# Side-chain chemistry of a nanobody against a DUF503 protein

The site on this DUF503 domain-containing protein, from a candidate division WOR-3 bacterium, posed a mixed chemical problem. A helix and a neighbouring strand placed hydrophobic side chains among acidic and basic ones, so a binder had to cover nonpolar surface without stranding charges.

Target sequence: MTVNLLIIDCLCGNGHSLKDKRRFLNSLFAQLKKEFNISIVEIDYQDLWQRSKLAICFVNNSSENSFKTKNNLLKFLENYPNFTILDYHYQKLY

Starting nanobody (VHH): QVQLAESGGGLVQAGGSLRLSCAASGRILDLYVMGWFRQAPGKERDFVAGINLKDGSTYYADSVKGRFTITRDNYKNTLYLQMDSLKPEDTAVYYCKGGGSDSATDDFYQVWGQGTLVTVSS

Folding the sequences together gives this model.
């Protein structure tokens, strides 16, 4: 059993308000939760229109499967329209 | 892997200009994003400007918007940061950063340059 944390520093949406960013993130989170068994939340830059820091937590049955899930999450995000990964940090917590 | 090397830092008077360069080498086709971060003494590393390499869109921190311009050359191997109307508050070590994805292994990775010092005197 593994417990995993993925932190994403990102640019999201091309909106002109915090309301536009919230709408974008709500849609992104819904789509991520459909494809992946994860918990996700914005943890920083809540006051910025296009910047966000996201925390993703997930469990898996092995380190190999955890690494595959991490890469699949990053691939999904890289291919998501109007989303740019500036930086990420992956850590196996357990 | 990709390697990044910054140059162009130095000492400049307030109100002056500098142009930073970041030369990328190695597996440069892996890159999907590049940007500039800076670290002032006693502070954490802070975002300055970025460019999405897929669509060319640019982003700036509020503190530098209108004064700094990020560009990439026609060969896509060098990232520039034009810094105009410099202030003492812009004094920091400036780091080039790249985000890459290896399509053969699906591995994602981040690379940092070693930094170049910019000092703005009053």
């Amino acid at each position: 059993m593994t417990v995993n944390l993925l932190i994403i520093d990102c640019l999201c949406g091309n909106g002109h308000s915090l309301k536009d960013k919230r709408r974008f993130l709500n849609s992104l989170f819904a789509q991520l939760k459909k494809e992946f068994n994860i918990s996700i939340v914005e943890i920083d830059y809540q006051d910025l229109w296009q910047r966000s820091k996201l925390a993703i937590c997930f469990v898996n049955n092995s380190s190999e499967n955890s690494f595959k899930t991490k890469n699949n999450l990053l691939k999904f995000l890289e291919n998501y329209p109007n989303f740019t990964i500036l930086d990420y940090h992956y850590q196996k917590l357990y | 892997q990709v390697q990044l090397a910054e140059s162009g830092g130095g000492l400049v008077q307030a109100g002056g200009s500098l142009r930073l360069s970041c030369a990328a080498s190695g597996r440069i086709l892996d890159l999907y994003v590049m940007g500039w971060f800076r670290q002032a003494p006693g502070k954490e590393r802070d975002f300055v400007a970025g460019i999405n390499l897929k669509d060319g869109s640019t982003y700036y921190a509020d503190s530098v918007k209108g004064r700094f311009t990020i560009t990439r050359d026609n060969y896509k191997n060098t990232l520039y940061l034009q810094m105009d109307s410099l202030k003492p508050e812009d004094t920091a070590v400036y780091y080039c950063k790249g985000g890459g994805s290896d399509s053969a292994t699906d591995d994602f990775y981040q690379v940092w340059g070693q930094g170049t010092l910019v000092t703005v005197s009053s």

All structures and binding effects described here were computed, and none was measured. Numbering runs sequentially along each chain rather than following an antibody scheme.

Initially, the binder's CDR3 met the target helix at L74, K75 and E78 and the strand from L86 to Y88, while CDR2 reached T84. A script chose the edits and applied them to the template, the best design so far. Edits were carried forward only where stated.

## Design 1

According to the prediction, N52K with G99R made the binder better at holding the target. In CDR3, G99 had made no stable contact, whereas arginine formed a salt bridge with target E78, hydrogen-bonded to the I85 backbone and lay against I85 and Y88. Its long, positively tipped side chain plausibly suited this acid beside a hydrophobic patch. In CDR2, K52 gave up asparagine's hydrogen bond to target T84. The pose also shifted, complicating attribution. Both edits entered the template.

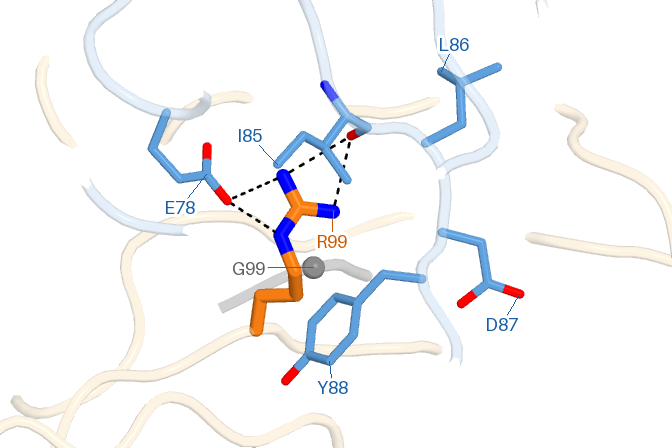
G99R near target E78, I85 and Y88, with the old side chain gray, the new one orange and target residues blue. The close-ups each come from a single predicted structure, whose polar contacts are dashed; a bond that most other predictions lack is treated as absent in the text.

## Design 2

The combination R99L, Y109M and Q110F probably bound far more loosely than the template. L99 still rested on target I85 and Y88 but lost the salt bridge and hydrogen bond. F110 likewise stayed against Y88 without glutamine's hydrogen bonds to D87 and the Y88 backbone, while position 109 remained peripheral. Nonpolar contact apparently could not replace these polar links.

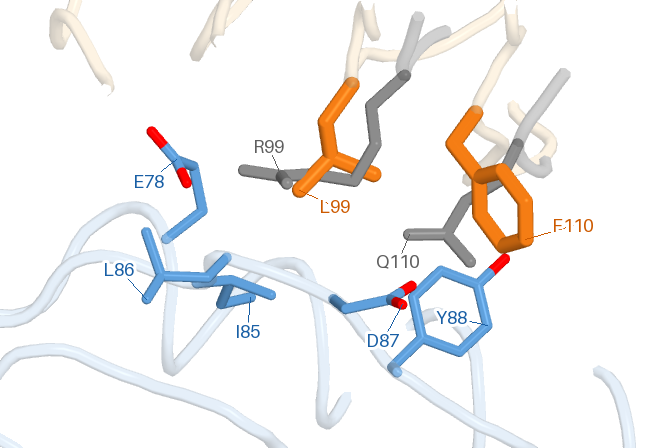
R99L and Q110F beside target E78, I85, D87 and Y88.

## Design 3

For the R99I, Q110E variant, predicted affinity declined sharply. No reliable pose emerged, so new contacts could not be assigned. The edits removed the cation paired with target E78 and put an acid at a position that had bonded to D87, both plausible liabilities.

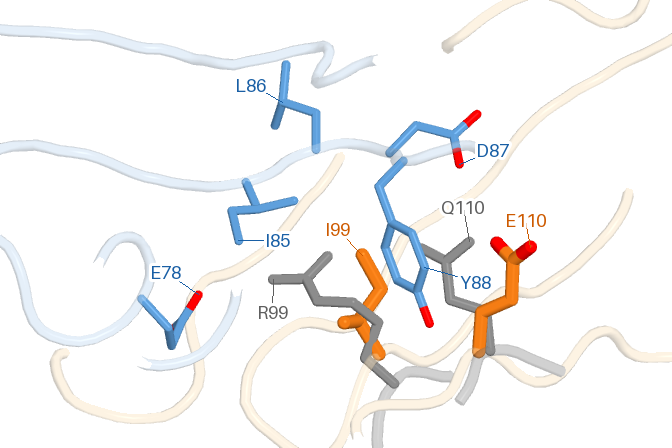
R99I and Q110E with target E78, I85, D87 and Y88.

## Design 4

In the model, K97V with F108M weakened the binder's hold. In CDR3, K97 had formed a salt bridge with target D87 and a hydrogen bond to the L86 backbone; valine made no lasting contact. M108 preserved phenylalanine's contacts, including packing against target N71, L74 and K75, making the missing lysine the likelier cause.

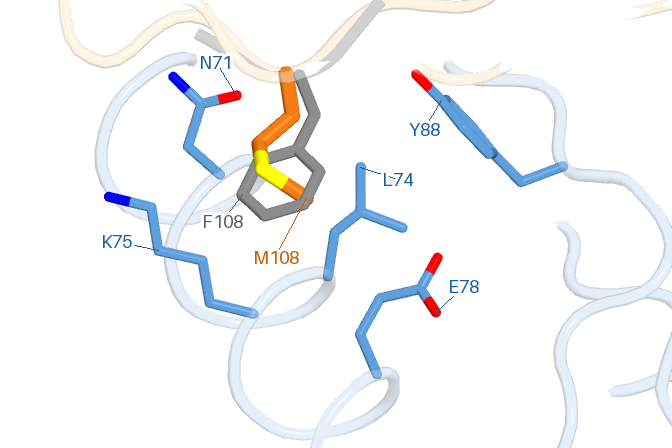
F108M among target N71, L74, K75 and Y88.

## Design 5

Y59W, D107I and F108D together probably loosened binding. In CDR2, tryptophan lost tyrosine's contact with target L86 but spread onto Q50, N82 and F83 and bonded to the G13 backbone. I107 lost the hydrogen bond to target N71, and D108 left the helix, contacting only Y88. The broader CDR2 footprint seemingly did not offset these losses.

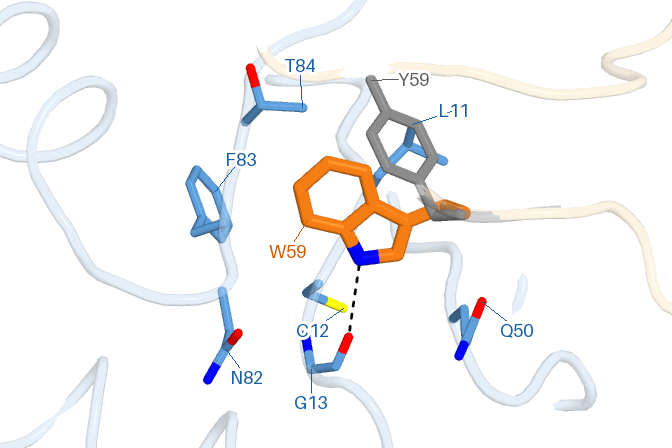
Y59W near target L11, G13, Q50 and F83, with the old binder laid onto the new pose.

## Design 6

With D107S and F108T, computed affinity fell steeply. S107 only grazed target N71, to which aspartate had hydrogen-bonded. T108 retained contact with L74 alone and lost its backbone hydrogen bonds to target K70, N71 and Y88. The shorter side chains probably left CDR3 poorly seated on the helix.

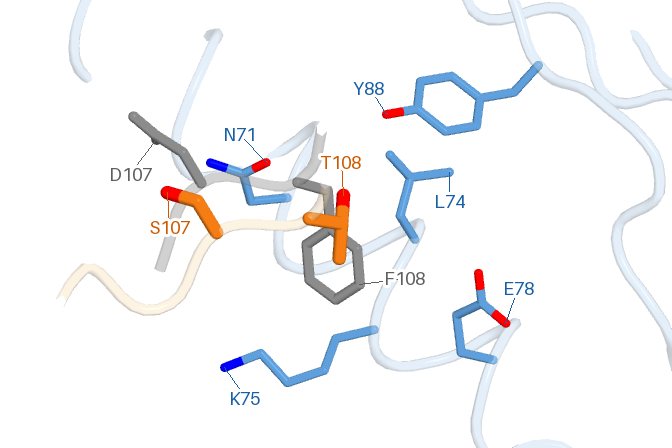
F108T and D107S facing target N71, L74 and K75.

## Design 7

Y59Q, F108Y and Q110I were predicted to make the binder much worse at holding the target. The edits removed a ring lying on target L11, T84 and L86, added a hydroxyl at a position facing the helix, and removed an amide bonded to D87 and Y88. Without a trustworthy pose, contacts could not explain the result.

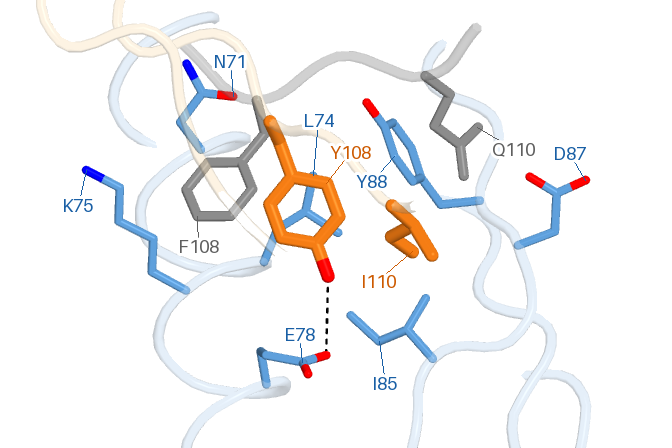
F108Y and Q110I with target L74, K75, D87 and Y88.

## Design 8

The D106N, Q110E pair was expected to bind far more loosely than the template. N106 kept its backbone hydrogen bond to target N71. E110 still touched Y88 but lost glutamine's hydrogen bonds and brought a negative charge close to target D87. Repulsion was the likeliest explanation, since glutamate resembles glutamine in shape but carries a charge and lacks its amide donor.

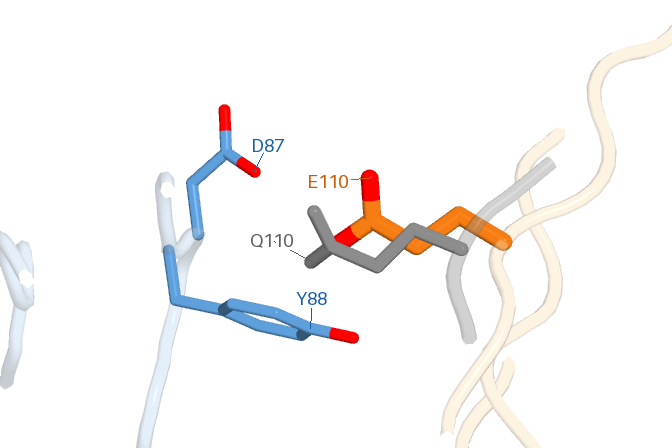
Q110E beside target D87 and Y88.

## Design 9

For the Y59R, Y109M variant, modelled affinity declined. R59 stayed on target L11 and gained hydrogen bonds to Q50 and the G13 backbone, but no longer covered T84 and L86. M109 lost tyrosine's marginal contact with target Y88. Covering the strand may have been worth more than the added polar bonds.

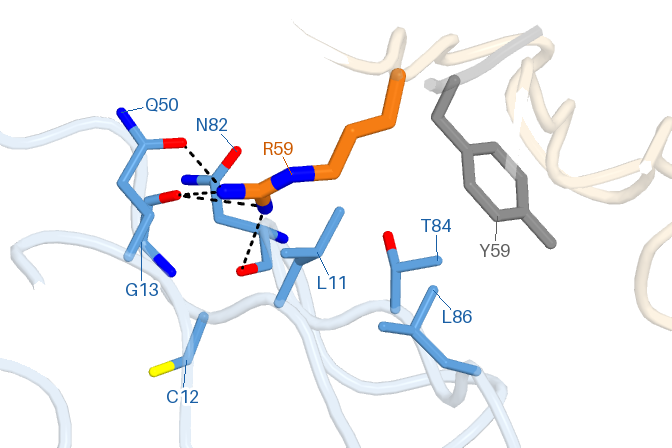
Y59R among target L11, G13, Q50, T84 and L86.

## Design 10

According to the prediction, K97S, R99K and D107T greatly weakened the binder's hold. S97 lost the links to target L86 and D87, and T107 the hydrogen bond to N71. K99 still bonded to the target I85 backbone and touched Y88, but formed no salt bridge with E78. Positive charge alone thus did not reproduce arginine's contacts here.

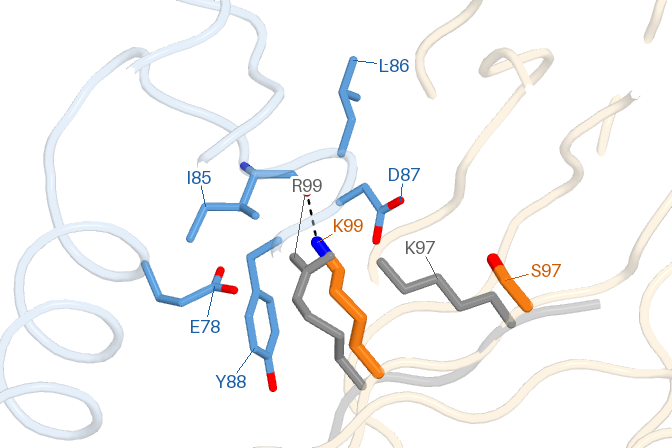
R99K and K97S near target E78, I85, L86 and D87.

## Design 11

K97P with F108L probably gave far looser binding than the template. Proline, which has no amine to offer, lost the bonds to target L86 and D87. The pose shifted, and L108 left the helix for target D87 and Y88, pairing backbone to backbone with the latter. This new arrangement apparently did not replace the two lost anchors.

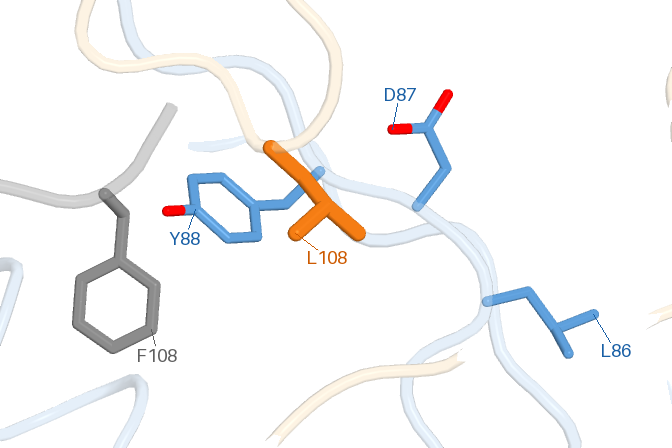
F108L near target L86, D87 and Y88, with the old binder laid onto the new pose.

## Design 12

For the S101V, F108Y, Y109F variant, predicted affinity improved. Y108 kept an aromatic ring against target N71, L74 and K75, although its backbone bond to Y88 disappeared, as did the bond from binder Q110 to target D87. Position 101 remained out of steady contact, and F109 only brushed Y88. The contacts did not explain the gain, but tyrosine at 108, also present in design 7, was evidently tolerated. All three edits entered the template.

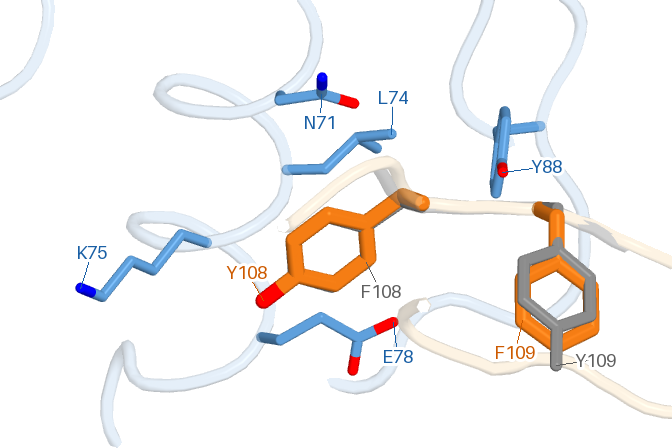
F108Y and Y109F with target N71, L74, K75 and Y88.

## Design 13

In the model, Y32I, V33A and D106G made the binder better at holding the target. In CDR1, I32 stayed against target E78 without tyrosine's hydrogen bond, and position 33 still made no stable contact. Position 106 in CDR3 remained marginal to target N71. Binder K52 settled onto T84, while Y108 lost its backbone bond to K70. These small changes offered no clear explanation. The three edits joined the template.

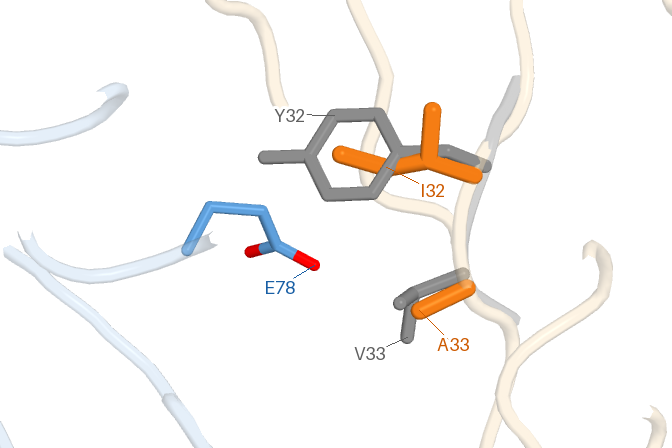
Y32I and V33A near target E78.

## Design 14

The combination K52N, R99I and V101S was probably far looser than the template. N52 regained its hydrogen bond to target T84, and S101 grazed E78. I99 lay on target I85 and L86 but lost arginine's polar bonds and its contact with Y88. Binder K54 now paired with E78, apparently without making up for the arginine.

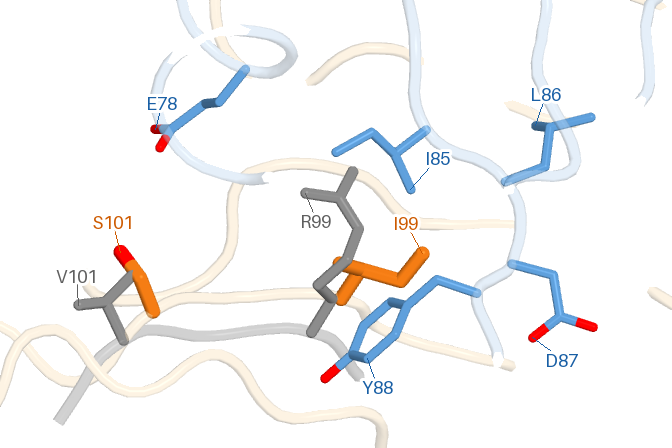
R99I and V101S beside target E78, I85, L86 and Y88.

## Design 15

With K52V, R99F and Y108T, computed affinity dropped sharply, and no dependable pose was found. The edits removed the lysine resting on target T84, the arginine bridging to E78 and the ring covering L74 and K75. Disturbing helix and strand contacts together may have been responsible.

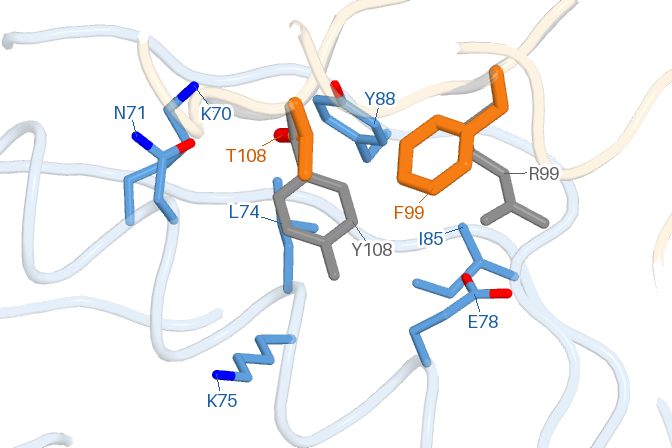
Y108T and R99F near target L74, K75, E78 and I85, with the variant laid onto the earlier design's pose.

## Design 16

K97I with F109V was predicted to worsen the binder's hold. I97 merely skimmed target L86 and D87, losing both the hydrogen bond and the salt bridge, and V109 lost a backbone bond to Y88. Binder Y108 gained bonds to target K70 and E78 but left K75. As with valine, a hydrocarbon at 97 seemed a poor partner for the acidic D87.

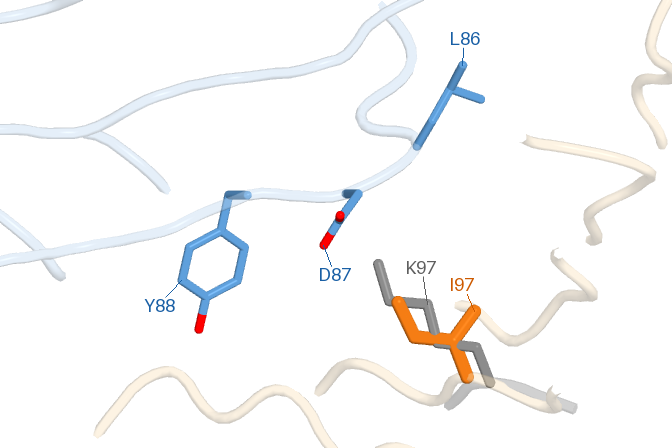
K97I beside target L86, D87 and Y88.

## Design 17

R99A with D107G was expected to bind far more loosely than the template. A99 touched target E78 but could neither pair with its charge nor reach I85 and Y88, and G107 lost the hydrogen bond to N71. The pose shifted, and framework residues F37, D46 and F47 lost their respective contacts with target D87, R51 and L86. The two replaced side chains may have helped fix the binder's orientation.

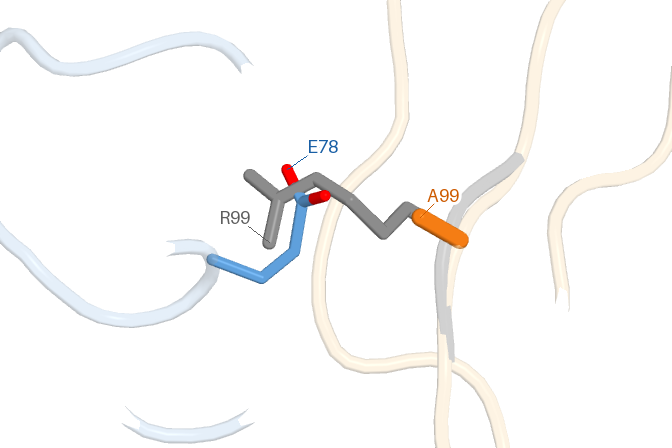
R99A near target E78, with the old binder laid onto the new pose.

## Design 18

For the K52R, Y108S variant, predicted affinity declined. R52 traded packing on target T84 for a hydrogen bond. S108 kept its backbone bond to N71 but no longer covered N71, L74 or K75, suggesting that this stretch of helix favored side-chain bulk as well as backbone bonding.

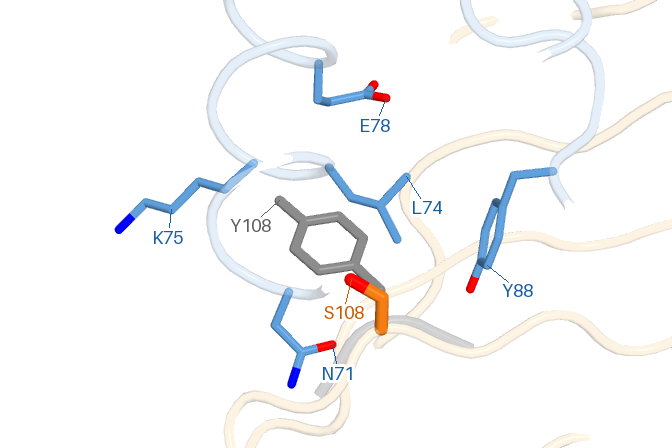
Y108S facing target N71, L74 and K75.

## Best design and the target's preferences

Design 13 was the best overall, carrying Y32I, V33A, N52K, G99R, S101V, D106G, F108Y and Y109F. It was predicted to bind far better than the starting nanobody, with a confidently modelled interface.

Final sequence: QVQLAESGGGLVQAGGSLRLSCAASGRILDLIAMGWFRQAPGKERDFVAGIKLKDGSTYYADSVKGRFTITRDNYKNTLYLQMDSLKPEDTAVYYCKGRGVDSATGDYFQVWGQGTLVTVSS

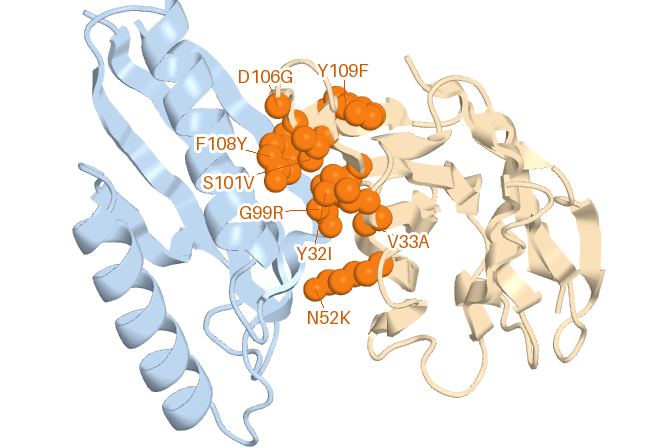
The final complex, with the target pale blue, the binder pale orange and side chains differing from the start as orange spheres.

Because edits always came in groups, individual preferences remained inferences. The predictions favored two CDR3 cations facing the target's acids: lysine at 97 for D87 and the L86 backbone, and arginine at 99 for E78, I85 and Y88. Along the target helix, they favored aspartate at binder position 107 to bond with N71 and an aromatic ring at 108 to cover L74 and K75. Along the strand, they favored glutamine at 110 against target Y88 and tyrosine at 59 across L11, T84 and L86, supported by framework F37 and F47.

The predictions argued against replacing either cation with an uncharged residue, substituting lysine for R99, shrinking position 108, or placing an acid at 110 beside target D87. Overall, they favored nonpolar packing combined with well-placed polar partners for the target's acids and backbone.